Engineer: The target is a cyclic nucleotide-binding domain-containing protein from Micromonosporaceae.

Target sequence: MITNTAYQLLAAHPFLAGMDQPQLNRLASWGHRSSFHAGTRIFSEGGQADRFWLIREGRVALDTHVPGRGDVVIETLGPGSVLGWSWLFSPFRWHFGAATVEPTLTVEMDGKGVRRLCDEDPVIGYELNRRFVQVVVQRLQATRVRLLDLYSGPGDRR

Starting binder: DIEEIFDEMVEEAEEAVEKMFDNEDADDDDEDELRVVLLKAALKLAEAAFQMFQNARKFGGKGDEEVRELMSMLSSELAELLSLL

Analyst: Both the structures and the effects on binding are computational predictions, not experimental measurements.

Engineer: The first step is A48L+L70Q. Binder Ala48 rests against target Trp85 and Phe89, and binder Leu70 against target Val133 and Gln134. What happens?

Analyst: The pair ranks worse than the start, which remains the running best. The leucine also reaches target Ser86, His95 and Phe96, while the glutamine keeps only Val133. A polar group beside that valine may be costly, but the effects aren't separated.

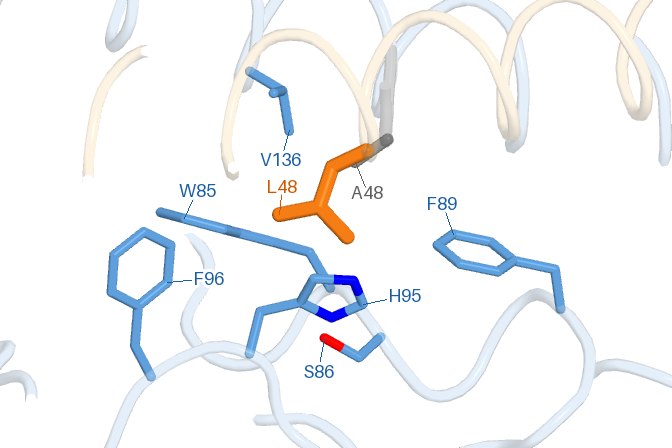
A48L beside target Trp85, Phe89 and Phe96, with the old side chain gray, the new one orange and target residues blue. Each close-up shows one of several predicted models, with close polar atoms joined by dashes; the text follows the consensus of the predictions, so the two can differ.

Engineer: What about L34V+A56N? The leucine touches target Leu150, and the alanine target Tyr126 and Asn129.

Analyst: That scores below the start. Valine hardly reaches Leu150, and asparagine gains no new partners. Lost hydrophobic contact could be responsible, as could an amide where a methyl sufficed.

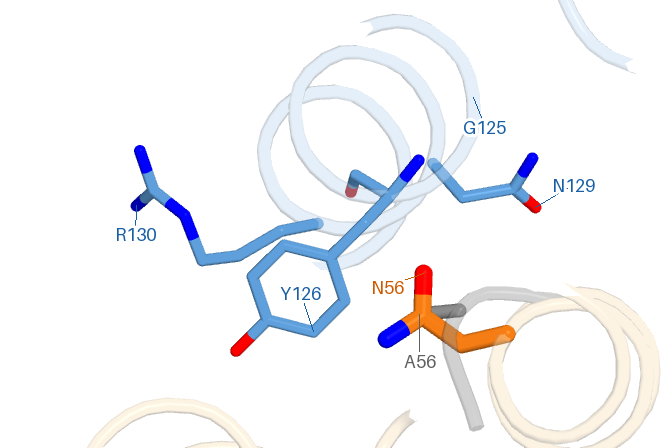
A56N near target Tyr126 and Asn129.

Engineer: Next is E31D+E66W. Binder Glu31 grazes target Leu150, while binder Glu66 forms a salt bridge with target Arg130.

Analyst: This is predicted to be deleterious. Aspartate stays peripheral, and tryptophan lies against target Tyr126 and Arg130. Its ring probably fails to compensate for the lost charge pair.

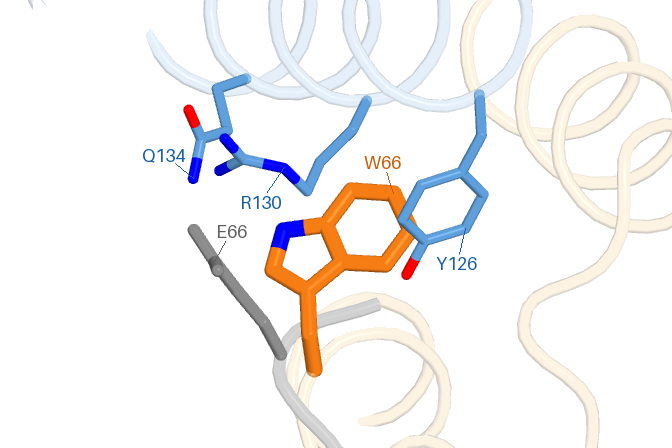
E66W with target Tyr126 and Arg130.

Engineer: And M20F+A48L? The methionine skims target Tyr151, and the alanine again meets target Trp85 and Phe89.

Analyst: It ranks about level with the start and isn't kept. Phenylalanine finds no lasting contact, while leucine spreads across the target's aromatic patch. This hints that L70Q was the liability in the first step, though A48L never appears alone.

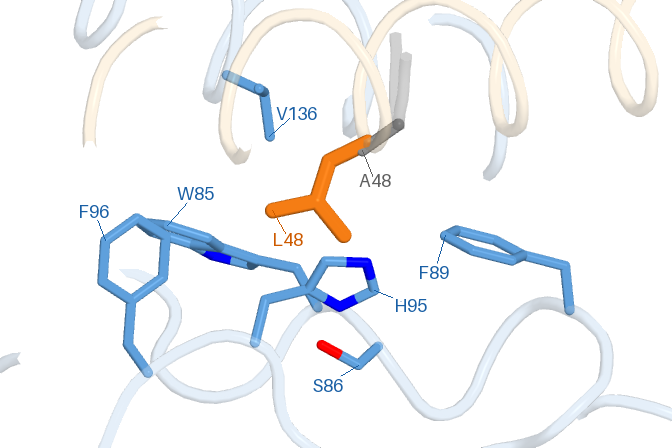
A48L among target Trp85, Phe89, His95 and Phe96.

Engineer: How does M20V+A56N+L84N fare? The methionine is near target Tyr151, and the alanine touches target Tyr126 and Asn129. Binder Leu84 contacts target Leu147 and Tyr151, with a backbone hydrogen bond to the latter.

Analyst: It ranks far worse. Valine has no stable contact, binder Asn56 keeps only Tyr126, and its neighbor, binder Asn55, loses its hydrogen bond to target Asn129. Binder Asn84 almost disengages, so damage at both ends of the interface may explain the large drop.

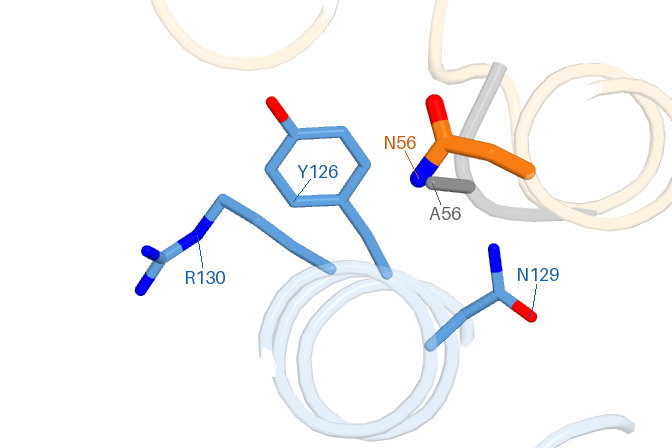
A56N alongside target Tyr126, Asn129 and Arg130.

Engineer: Then comes N55E+E77R. The asparagine hydrogen-bonds to target Asn129 and the Leu88 backbone. The glutamate contacts target Leu140 and Gln141 and pairs with Arg144.

Analyst: The result is far below the start. Binder Glu55 loses both hydrogen bonds and touches target Phe89. Binder Arg77 keeps Leu140 and Gln141 but forfeits the salt bridge. Removing a hydrogen-bond donor and reversing a charge could both hurt.

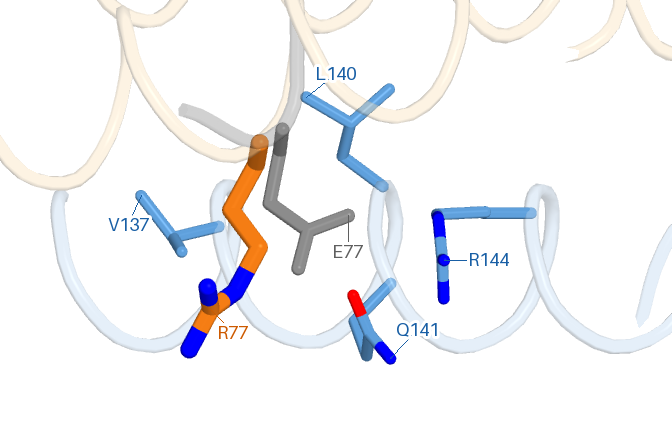
E77R near target Leu140, Gln141 and Arg144.

Engineer: What of E33Q+L38F+L45S? The glutamate pairs with target Arg69. Binder Leu38 meets target Ile74, Thr143, Arg146 and Leu147, and binder Leu45 sits among target Trp85, Phe96, Val136, Arg139 and Leu140.

Analyst: Together they are predicted to be neutral, so the start stays. Glutamine touches Arg69 without a salt bridge, phenylalanine contacts target Ile74 and Leu150, and serine reaches little. The contacts don't explain why those losses are tolerated.

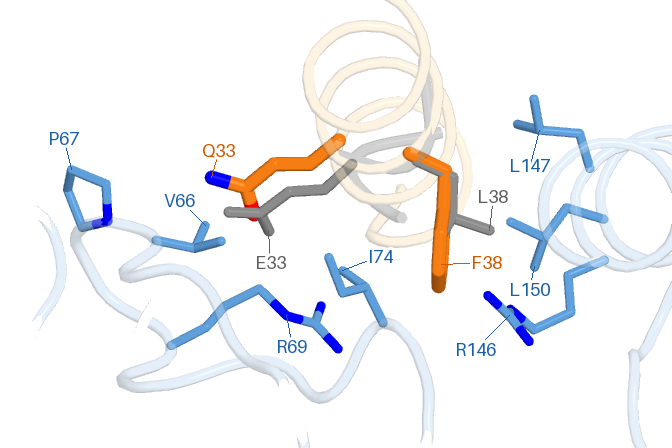
L38F and E33Q with target Arg69, Ile74 and Leu150.

Engineer: In D30G+R35A, the aspartate pairs with target Arg69. The arginine touches target Tyr151 and hydrogen-bonds to the Leu150 backbone. Does the ranking move?

Analyst: Hardly, and neither swap is kept. Both polar interactions disappear, though alanine still touches Tyr151. They may be exposed enough for water to replace them cheaply.

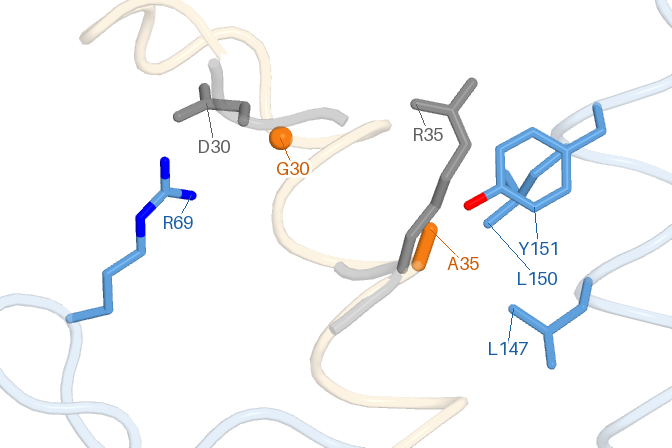
R35A and D30G near target Arg69, Leu150 and Tyr151.

Engineer: Next is L45Q+A46L+Q51R. The leucine occupies that site between target Trp85 and Leu140, the alanine just brushes Leu140, and the glutamine touches target Phe89.

Analyst: This ranks better and becomes the running best. Binder Gln45 keeps its predecessor's partners except Trp85, binder Leu46 settles against Leu140, and binder Arg51 retains Phe89. Added hydrophobic contact plausibly helps, but no single swap can take the credit.

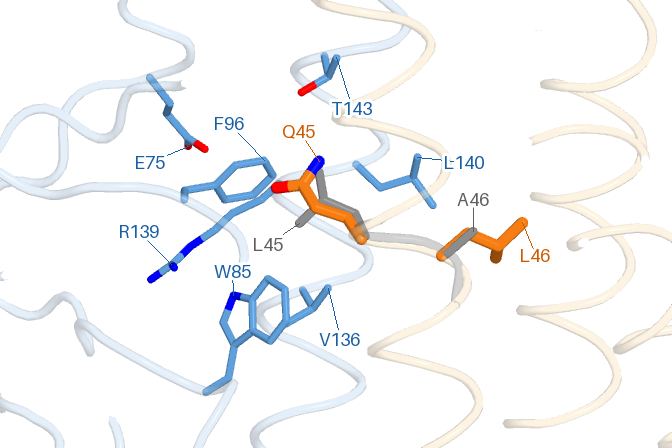
L45Q and A46L among target Phe96, Val136, Arg139 and Leu140.

Engineer: On that design, what does E31R+M52I+E77L do? Binder Glu31 grazes target Leu150, and the methionine nestles among target Trp85, Leu88, Phe89, Phe132 and Val136. Binder Glu77 bonds with target Gln141 and Arg144.

Analyst: It scores below the running best. Arginine gains a hydrogen bond to the Leu150 backbone, and isoleucine trades Trp85 and Val136 for target Asn129 and Val133. Leucine touches only target Leu140, making the lost polar bonds at binder position 77 a likely cost.

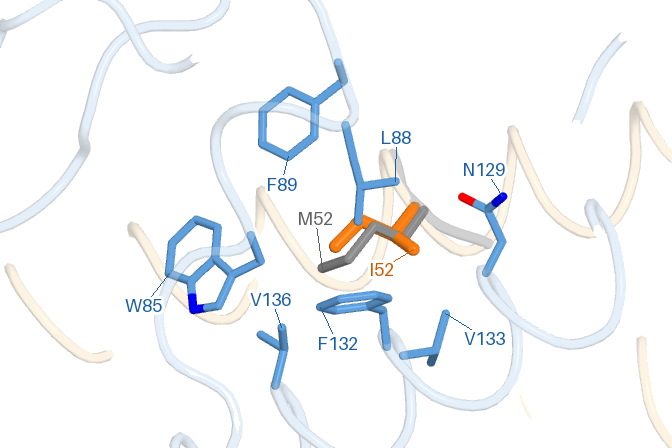
M52I among target Trp85, Leu88, Phe89 and Phe132.

Engineer: How about E24L+E33V? Binder Glu24 is in a loop with no consistent target contact, and binder Glu33 has a salt bridge to target Arg69.

Analyst: The pair is predicted to be beneficial and is carried forward. Leucine only skims target Val66, while valine lies against Arg69. That arginine now hydrogen-bonds to the backbone of binder Asp25, Ala26 and Asp28, so the gain may come from a better-seated loop.

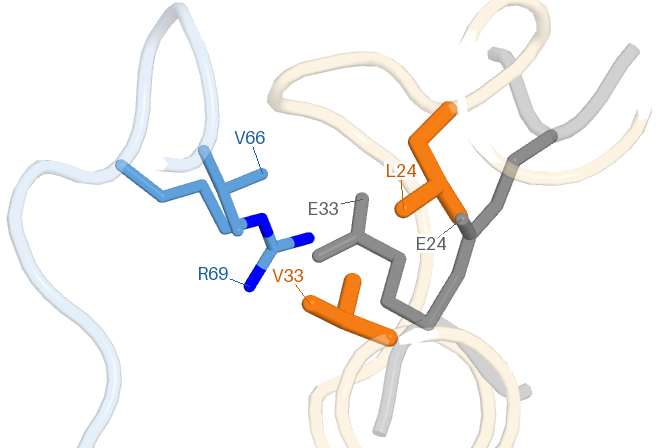
E33V and E24L with target Val66 and Arg69.

Engineer: Then V33E+M52I replaces that valine on target Arg69 and the methionine in the target's aromatic patch.

Analyst: It scores about the same, leaving the running best unchanged. Isoleucine shifts contacts as before. Glutamate restores the salt bridge, but binder Asp25 and Asp28 lose their bonds to Arg69, perhaps an even trade.

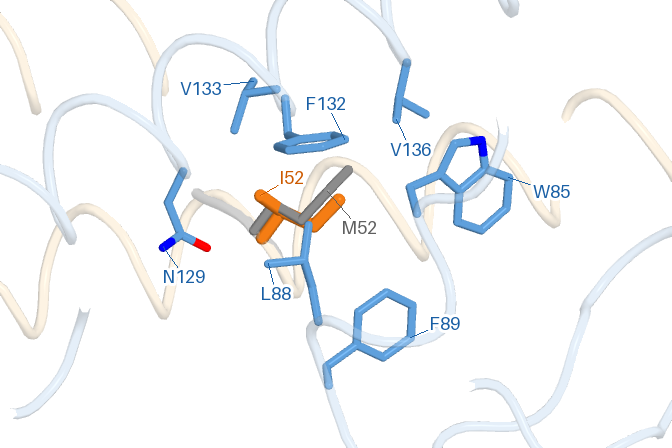
M52I near target Phe89, Asn129, Phe132 and Val133.

Engineer: What about K44Q+Q45D+A49I? The lysine pairs with target Glu45 and hydrogen-bonds to the His95 backbone. Binder Gln45 by now hydrogen-bonds to target Glu75 and Thr143, and the alanine touches target Val136.

Analyst: This step ranks worse. Those polar bonds vanish, although aspartate pairs with target Arg139 and isoleucine adds target Val137 and Leu140. The lost bonds probably outweigh the gains, and a carboxylate near Glu75 may be unfavorable.

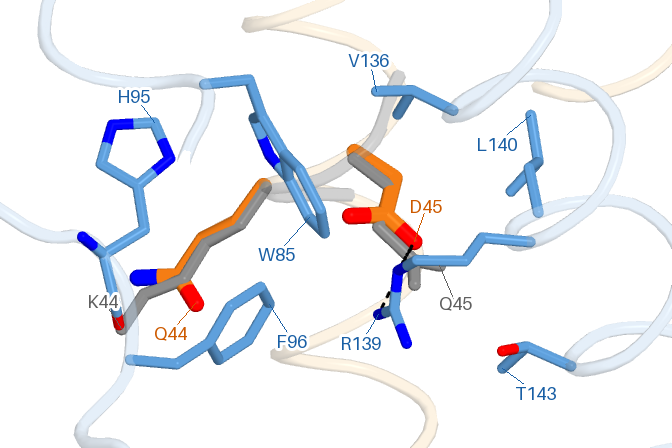
Q45D and K44Q with target His95, Phe96 and Arg139.

Engineer: And D30L+A41G? The aspartate pairs with target Arg69, and the alanine rests on target Ile74 and Phe96.

Analyst: The prediction is neutral, and the swaps are dropped. Both new residues make only glancing contact. As with D30G, this suggests that the salt bridge is dispensable.

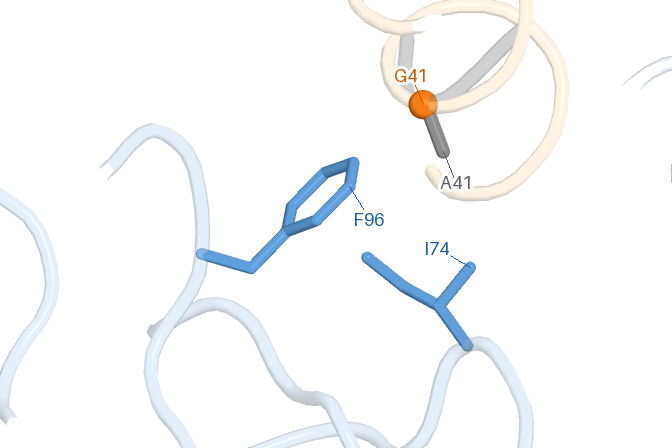
A41G beside target Ile74 and Phe96.

Engineer: How does F59A+E80R compare? The phenylalanine covers target Cys118, Pro122, Gly125 and Tyr126, and the glutamate touches target Arg144.

Analyst: It roughly ties with the running best and isn't adopted. Alanine keeps only Tyr126, and arginine puts a like charge beside Arg144. Binder Lys62 gains contact with Tyr126, but that hardly explains the tolerance.

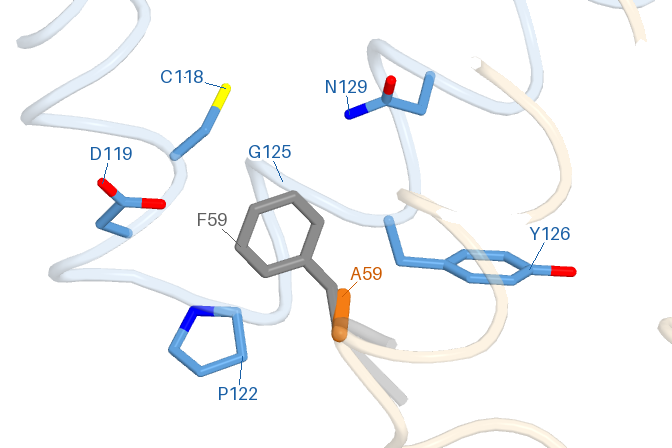
F59A near target Cys118, Pro122, Gly125 and Tyr126.

Engineer: Which design is best overall?

Analyst: The one carrying E24L+E33V+L45Q+A46L+Q51R, which ranks better than the start and has a confidently predicted interface.

Final binder: DIEEIFDEMVEEAEEAVEKMFDNLDADDDDEDVLRVVLLKAALKQLEAAFRMFQNARKFGGKGDEEVRELMSMLSSELAELLSLL

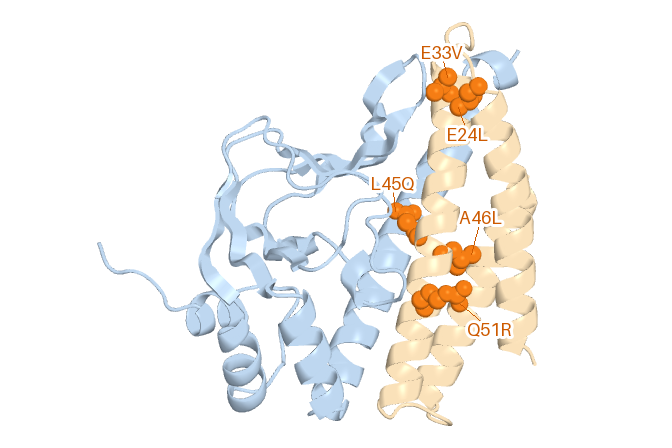
The final complex, with the target pale blue, the binder pale orange and side chains that differ from the start as orange spheres.

Engineer: What does this target want from a binder?

Analyst: The predictions favor a largely hydrophobic central helix, with binder Ala48 and Met52 against target Trp85 and Phe89, and binder Leu46 against target Leu140. Leucines at binder positions 34 and 84 cover target Leu147, Leu150 and Tyr151.

They also favor matched polar groups on the binder: positive Lys44 for target Glu45, negative Glu66 and Glu77 for target Arg130 and Arg144, and amides at 45 and 55 for target Glu75 and Asn129. Target Arg69 appears well served by binder Val33 and the loop backbone.

Designs that remove those charges, put asparagine at 56, shorten Leu34, or make 70 or 84 polar rank worse, so those changes are best avoided. Binder positions 30, 35 and 59 look more forgiving. Because every step combines swaps, each of these preferences is an inference.